# Nanobody variants against an L,D-TPase catalytic domain-containing protein

The target was an L,D-TPase catalytic domain-containing protein.

Target sequence: MPQRRIVIHPSRRLLELYEGNQRIRHYPIAVGKSLTPTPPGSYSIATKTMYPGGVFGSRWMGLSIPHYGIHGTNNPSSIGQAVSKGCIRMHNHHVEELFLLVEIGISVTIL

Starting nanobody, numbered sequentially: EVQLVESGGGLVQAGGSLRLSCVASGITSSMGLVAWYRQPPGNERDWVATIGRDDTYYADSVKGRFTVSRDNAKNTLYLQMNSLEPEDTATYYCWDPWRNIWGQGTLVTVSS

Backbone model:
Amino acid sequence: MPQRRIVIHPSRRLLELYEGNQRIRHYPIAVGKSLTPTPPGSYSIATKTMYPGGVFGSRWMGLSIPHYGIHGTNNPSSIGQAVSKGCIRMHNHHVEELFLLVEIGISVTIL
Amino acid sequence: EVQLVESGGGLVQAGGSLRLSCVASGITSSMGLVAWYRQPPGNERDWVATIGRDDTYYADSVKGRFTVSRDNAKNTLYLQMNSLEPEDTATYYCWDPWRNIWGQGTLVTVSS
Repeated sequence: MPQRRIVIHPSRRLLELYEGNQRIRHYPIAVGKSLTPTPPGSYSIATKTMYPGGVFGSRWMGLSIPHYGIHGTNNPSSIGQAVSKGCIRMHNHHVEELFLLVEIGISVTIL
Repeated sequence: EVQLVESGGGLVQAGGSLRLSCVASGITSSMGLVAWYRQPPGNERDWVATIGRDDTYYADSVKGRFTVSRDNAKNTLYLQMNSLEPEDTATYYCWDPWRNIWGQGTLVTVSS
């Protein structure tokens, strides 16, 4: 099967999921403010946790850069804003779908 | 091997205070993003507080009574618990989301 990969556009507050050259999903996200954003770069999914709860919402996916991740939220009004410090936040139902579609080790590019 | 070890639990009367510690061993970098959870007897594990690089978050039930802090030089996470109530009785765990590791827990019992 073609390798899946995530592309994150912080300025567009957008996360895209590709399979080969085809975008198969896209989602709105909250991103870090200018002082503490997740650094641009090439990373991978390193850890996955179901139902962490609280500020992390329904899913946590840790990146290969220490202490950064893609996770759900207990504050859905923040999605689409530059309001978080570093981490990528998604609506819980979006991150639940993404969690099922990606494996540990897939590529995550932050532009 | 990275391990998290909680300590500081015990028996305390309602209205009292207690400070929990979570010490990370085997770490070559800072603790970064870490959180406290608790599991009351016979109940599910609940989120309590999270500390990131520059921010802290609290569950509504502990806001104003509990303070999370970190000493990066000692790789230690703290939870200062004030104005304790019997419903705060639980085993308290720390969690490192990025490494996906949990401590073994420390029991807090609040008597009326």

All structures and binding effects described here were computed, not measured.

## The nanobody's CDR loops

According to the prediction, the G32L/R53K variant bound worse than the starting design, the initial reference. It enlarged a CDR1 glycine and exchanged one CDR2 cation for another, but neither design could be placed reliably on the target, so no contacts explained the loss.

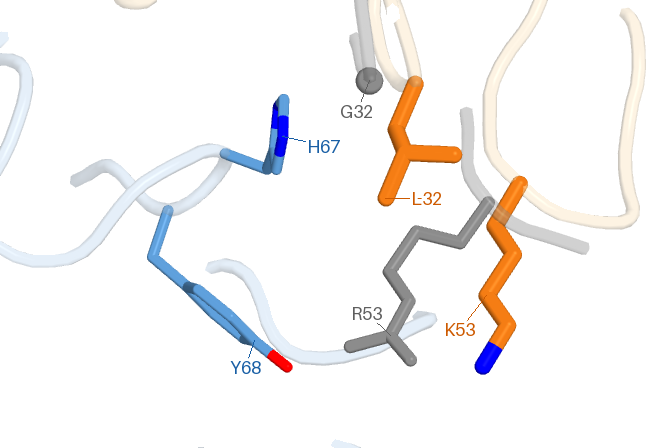
Binder G32L and R53K near target His67 and Tyr68, with old side chains gray, new ones orange and target residues blue. The close-ups each come from a single predicted structure, whose polar contacts are dashed; the text counts only contacts that most of the models share.

All told, the R53K/W98G variant was predicted to bind more weakly. It stripped an indole from CDR3, and its placement remained uncertain.

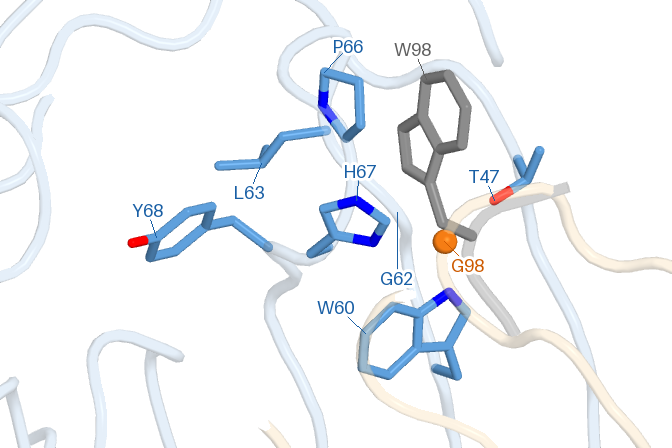
Binder W98G with target Thr47, Trp60, Pro66 and His67.

According to the structural model, S30Y with D55W decreased binding. These large aromatics replaced small polar residues in CDR1 and CDR2 without establishing a defined interface.

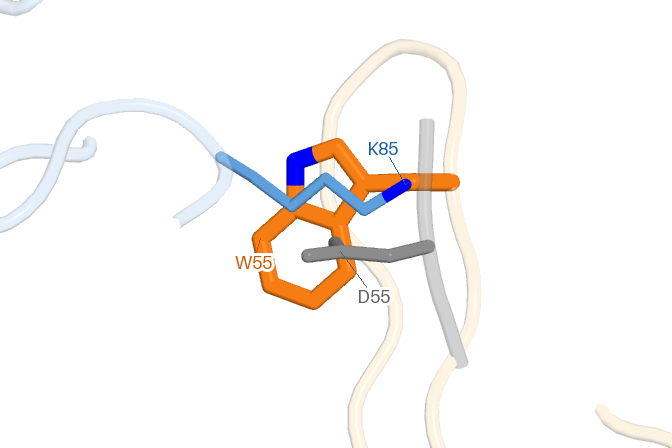
Binder D55W with target Lys85.

The M31L/G32L variant was expected to bind less tightly than the reference. With adjacent leucines in CDR1, the nanobody still had no settled position.

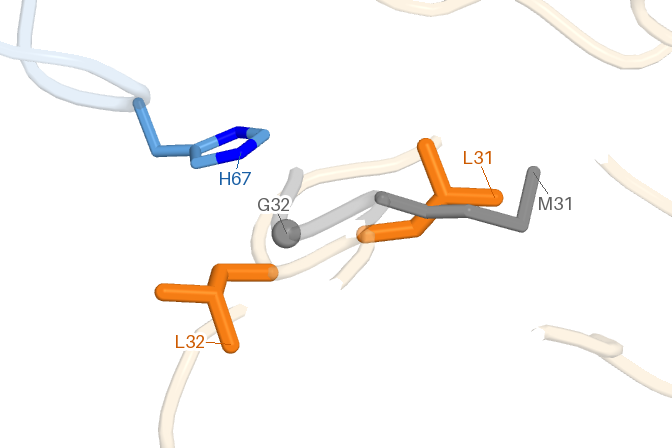
Binder M31L and G32L with target His67.

In the calculations, L33H with R53T appeared to compromise binding. CDR1 became more polar and CDR2 lost a charge, again with no trustworthy contacts to interpret.

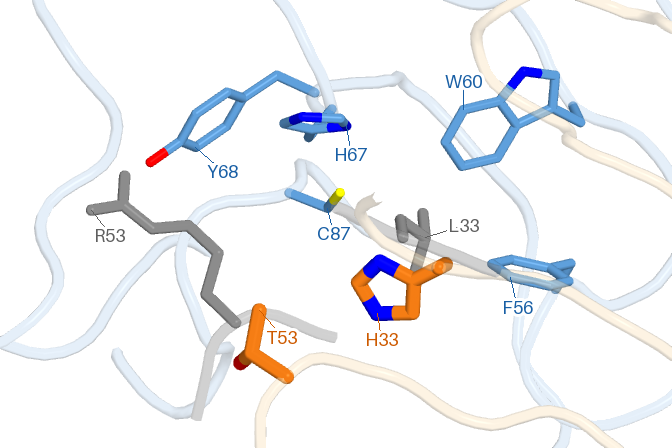
Binder L33H and R53T with target Phe56, Trp60 and His67.

The prediction had the G52D/R53K variant binding far better, and it became the reference. A defined complex emerged, in which binder Asp52 and Lys53 lay against target Lys85, and Lys53 hydrogen-bonded to the backbone of target His67. Extra negative charge plausibly suited the target lysine, although Asp52 formed no salt bridge. R53K had not helped in its earlier pairings, but neither mutation was tested alone.

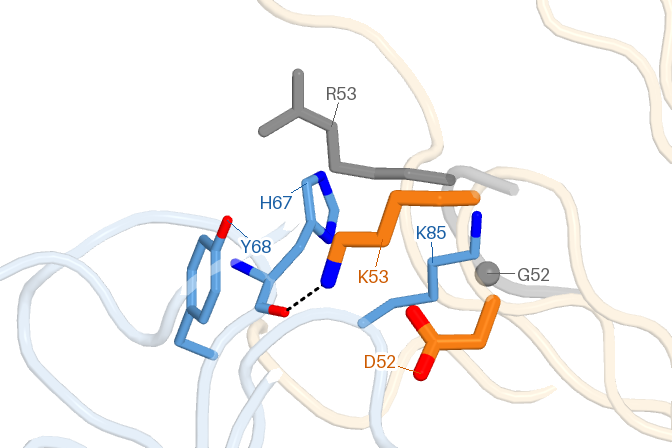
Binder G52D and R53K with target His67, Tyr68 and Lys85.

## Around target Val55, Phe56 and Trp60

Overall, the L33V/Y57W/P97I variant was predicted to bind far more weakly. Binder Leu33 and CDR3 Pro97 had rested on target Phe56 and Trp60, while CDR2 Tyr57 had covered target Val55 and hydrogen-bonded to Arg89. The variant lost its defined placement, perhaps because this nonpolar patch required particular shapes as well as hydrophobicity.

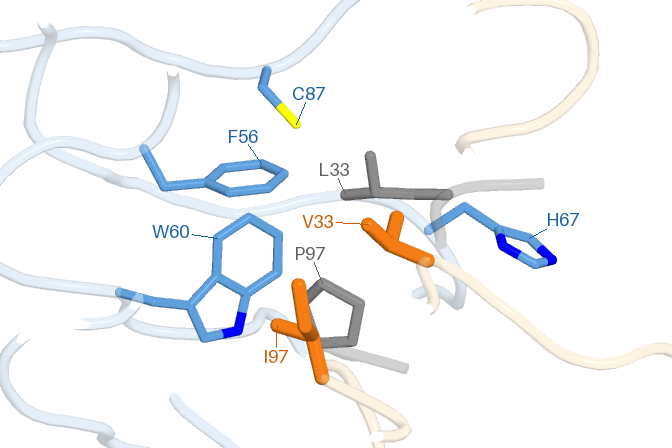
Binder L33V and P97I with target Phe56, Trp60 and His67.

In the structural model, L33F with R99S greatly decreased binding. Binder Phe33 reached target Phe56, Trp60 and His67, as the leucine had, and CDR3 position 99 merely traded a glancing contact with His67 for one with target Thr47. However, binder Ser30, Gly32 and Lys53 lost their hydrogen bonds to His67, suggesting that the larger ring may have displaced the neighboring loops.

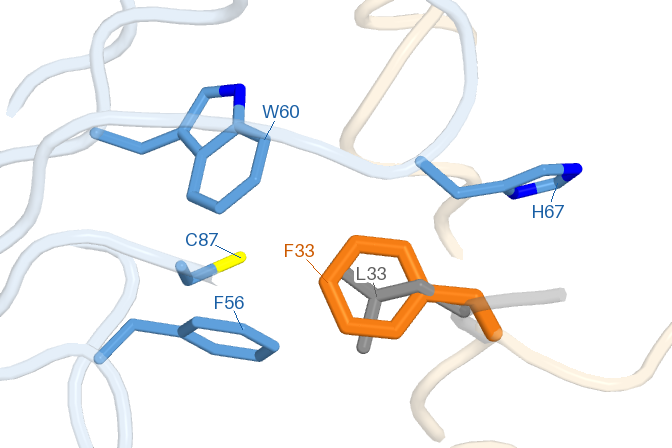
Binder L33F with target Phe56, Trp60 and His67.

The D52E/K53M variant was expected to bind less tightly than the reference. Both new side chains still met target Lys85, but methionine, lacking an amino group, could not keep the hydrogen bond to the target His67 backbone. That was a plausible cause, though the longer acid may also have mattered.

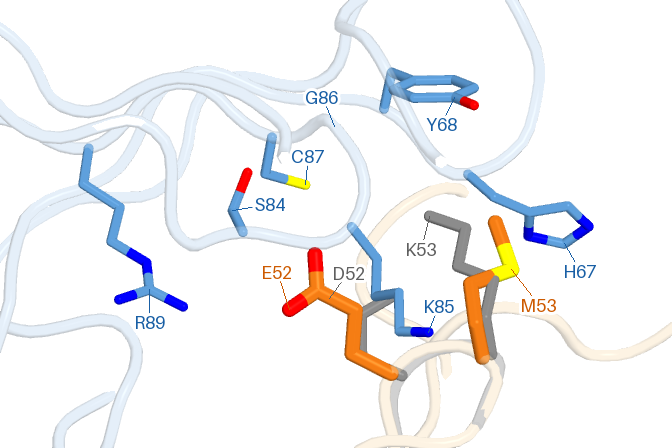
Binder D52E and K53M with target His67, Tyr68 and Lys85.

Computationally, S29A with Y57F appeared roughly neutral, and the reference was kept. Binder position 29 gave up only a faint contact with target His67. Phe57 stayed against target Val55 but lacked the hydroxyl that had reached Arg89, suggesting that this hydrogen bond contributed little.

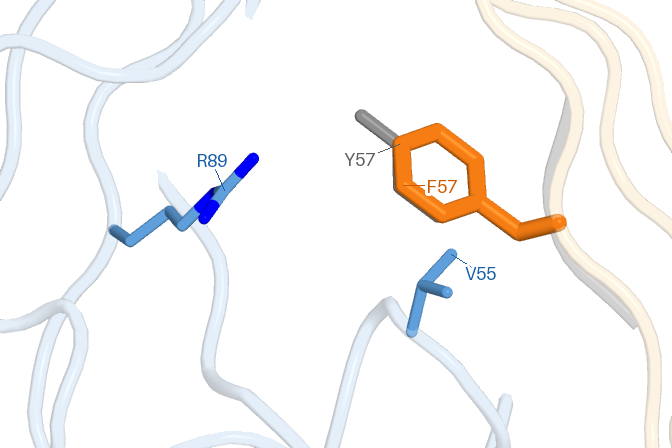
Binder Y57F with target Val55 and Arg89.

## The loops facing target His67 and Lys85

According to the prediction, the G32R/W98Y variant bound far worse. The backbone of binder Gly32 had hydrogen-bonded to target His67. Binder Trp98 had lain along target Ile65, Pro66 and His67, with hydrogen bonds to Thr47 and the Leu63 and Ile65 backbone. No reliable arrangement survived, and the two mutations' effects could not be separated.

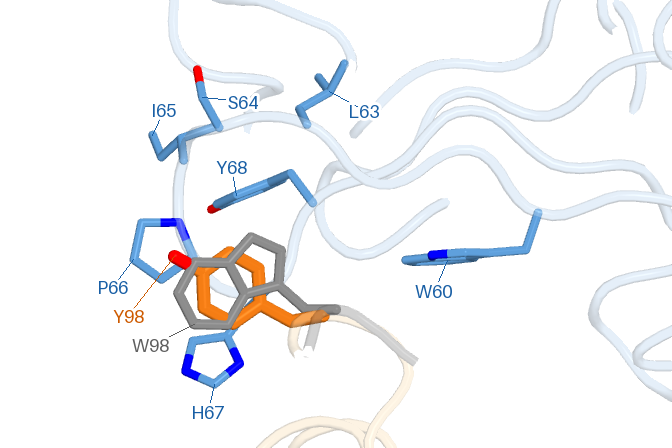
Binder W98Y with target Leu63, Ile65, Pro66 and His67.

On balance, the T50P/K53Y variant was predicted to bind far more weakly, and its placement became uncertain. Binder Thr50 had sat against target Val55 and Phe56. Proline may have distorted the strand entering CDR2, while tyrosine removed the amino group that had bonded to the target His67 backbone.

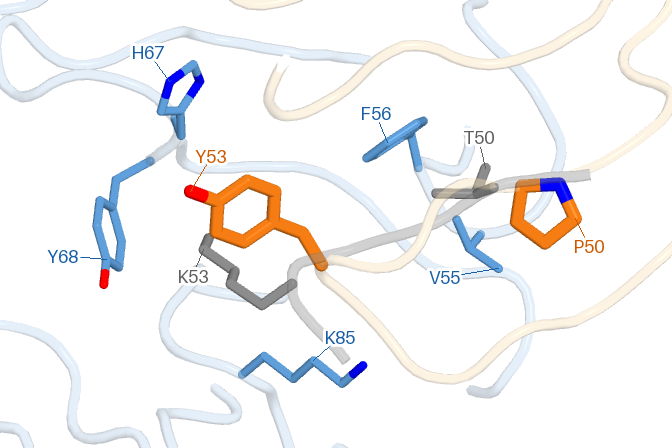
Binder T50P and K53Y with target Val55, Phe56, His67 and Lys85.

The model indicated that S30K, L33P and P97T together sharply decreased binding. They altered a residue whose backbone had bonded to target His67, along with the leucine and proline covering target Phe56 and Trp60. Moving prolines in and out probably reshaped CDR1 and CDR3, but the complex was too poorly defined to tell.

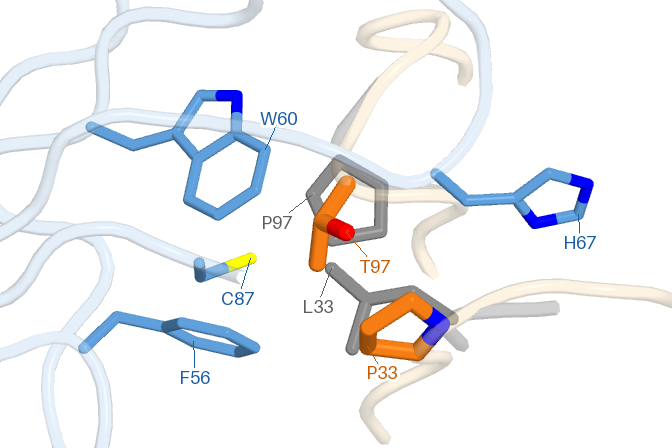
Binder L33P and P97T with target Phe56, Trp60 and His67.

The M31S/Y57W variant was expected to bind far less tightly, and it too lacked a dependable placement. Binder Met31 had only grazed target His67, which made the indole at 57 the likelier cause. It may have been too bulky beside target Val55, where phenylalanine had been tolerated.

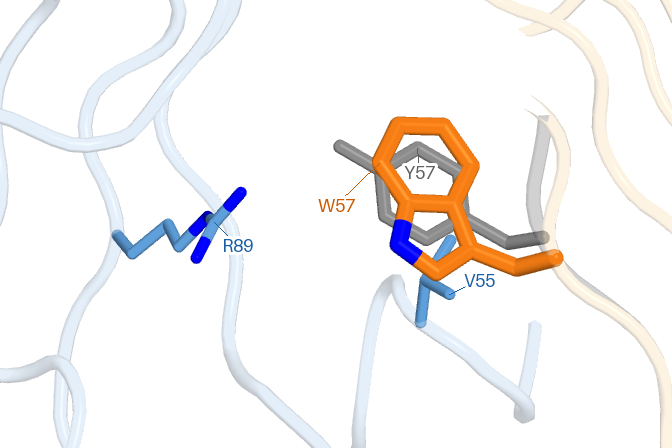
Binder Y57W with target Val55 and Arg89.

In the calculations, D52F, K53R and P97I appeared to compromise binding severely, leaving no defined interface. The variant removed the acid beside target Lys85, restored the starting arginine and replaced the proline against target Trp60. Any of these could have been responsible.

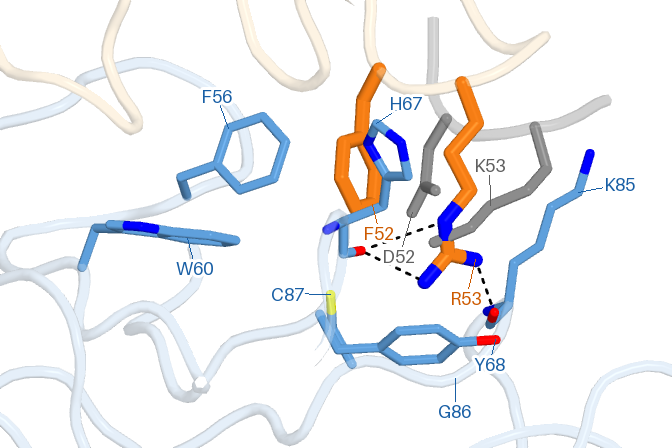
Binder D52F and K53R with target Trp60, His67 and Lys85.

By prediction, the D55E/W98G variant bound better, and it became the reference. Binder Asp55 had formed salt bridges with target Lys33 and Lys85; Glu55 kept the Lys33 bridge and still lay against Lys85. Binder Gly98 only brushed target Thr47 and Trp60, abandoning the tryptophan's extensive contacts, while binder Pro97 gained a backbone hydrogen bond to Thr47.

Glycine may have let CDR3 settle differently, but the contacts did not fully explain the gain, and neither mutation was isolated. W98G had also featured in a weaker variant before the complex was defined, so any benefit probably depended on context.

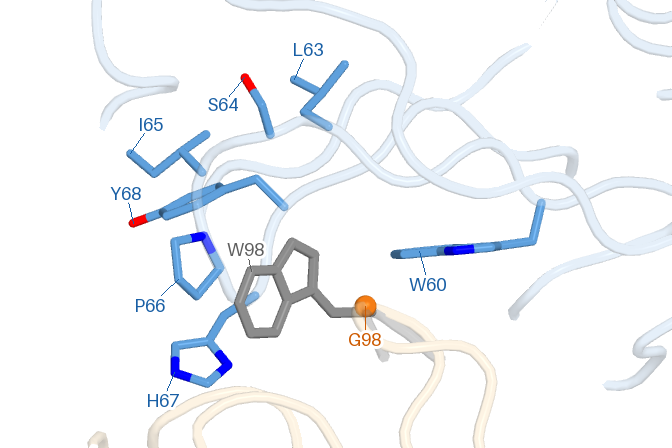
Binder W98G with target Trp60, Ile65, Pro66 and His67.

All told, the L33T/K53S/D54W variant was predicted to bind far more weakly, with no reliable placement. It shortened the leucine against target Phe56 and Trp60, truncated the lysine reaching target His67 and Tyr68, and replaced an aspartate paired with target Lys85. Both nonpolar and polar contacts were probably sacrificed.

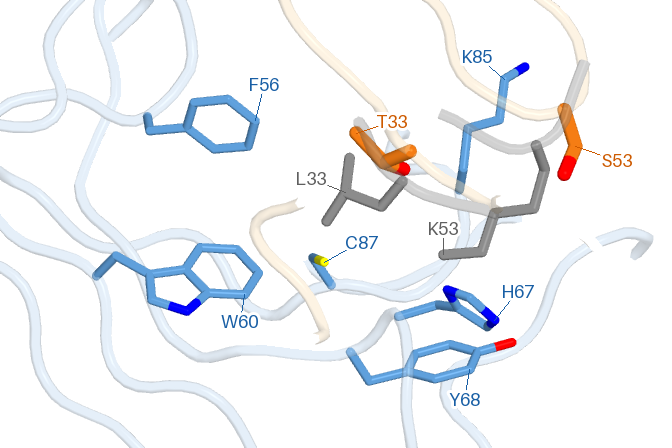
Binder L33T and K53S with target Phe56, Trp60, His67 and Tyr68.

According to the structural model, M31L, G32L and D54G together increased binding, and this variant became the reference. Binder Leu32 leaned on target His67, replacing the glycine's backbone hydrogen bond, while Leu31 made no lasting contact. Binder Gly54 gave up the salt bridge to target Lys85, and binder Tyr57 lost its bond to target Arg89.

Covering the histidine ring, or easing the CDR2 turn with glycine, may have outweighed those losses. The same leucines had fared worse in the starting design, so their value probably depended on the surrounding mutations.

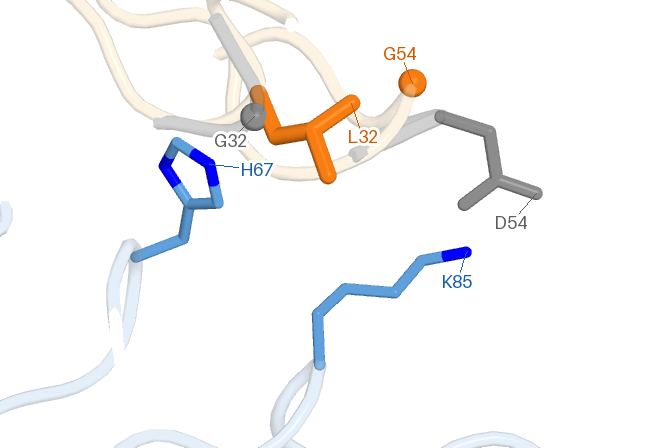
Binder G32L and D54G with target His67 and Lys85.

The S29K/D52Y variant was expected to bind far less tightly than the reference. Binder Lys29 lost the serine's faint touch on target His67. Binder Tyr52 contacted target His67, Lys85 and Cys87 and took over the bond to the His67 backbone. Binder Lys53 bonded instead to target Tyr68 and the Lys85 backbone, and both it and Leu33 lost contact with His67. The ring seemed to have crowded out its neighbors while also removing a useful charge.

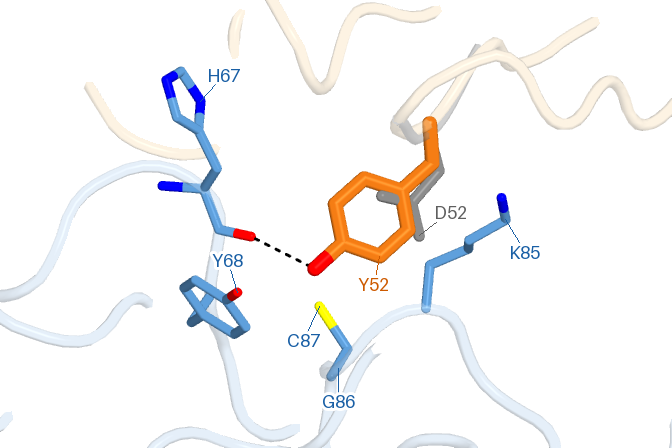
Binder D52Y with target His67, Tyr68, Lys85 and Cys87.

## The interface as a whole

The best design carried M31L, G32L, G52D, R53K, D54G, D55E and W98G. It was predicted to bind far better than the start, through a confidently modelled interface.

Final sequence: EVQLVESGGGLVQAGGSLRLSCVASGITSSLLLVAWYRQPPGNERDWVATIDKGETYYADSVKGRFTVSRDNAKNTLYLQMNSLEPEDTATYYCWDPGRNIWGQGTLVTVSS

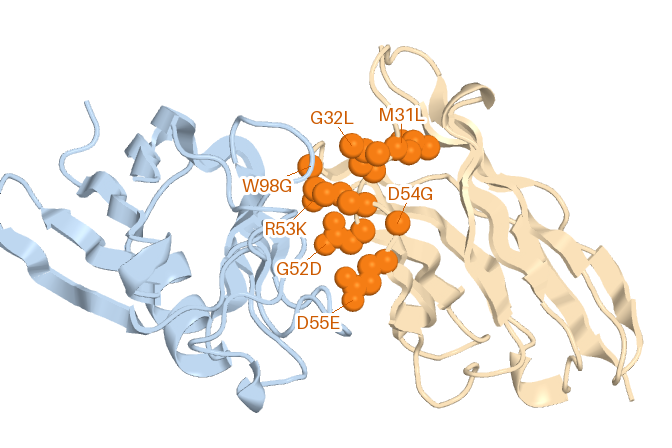
The final complex, with the target pale blue, the binder pale orange and side chains that differ from the start as orange spheres.

The predictions favored close-fitting cover for target Val55, Phe56 and Trp60, supplied by binder Leu33, Thr50, Pro97 and tyrosine or phenylalanine at 57. Binder Tyr37, Trp47, Trp95 and Asn100, never varied, extended the interface across target Thr47, Thr49, Pro52 and Gly54.

Around target His67, they favored binder Leu32 against the ring, with hydrogen bonds from Lys53 and the Ser30 backbone. Near target Lys85 and Lys33, they favored a short acid at binder position 52 and an acid at 55. Glycine was accommodated at binder positions 54 and 98, despite the contacts lost.

The combinations to avoid, by these predictions, included those replacing binder Leu33, Lys53 or Pro97, or introducing an aromatic at 52, tryptophan at 57 or proline at 50. Because mutations always came in groups, each individual preference remained an inference.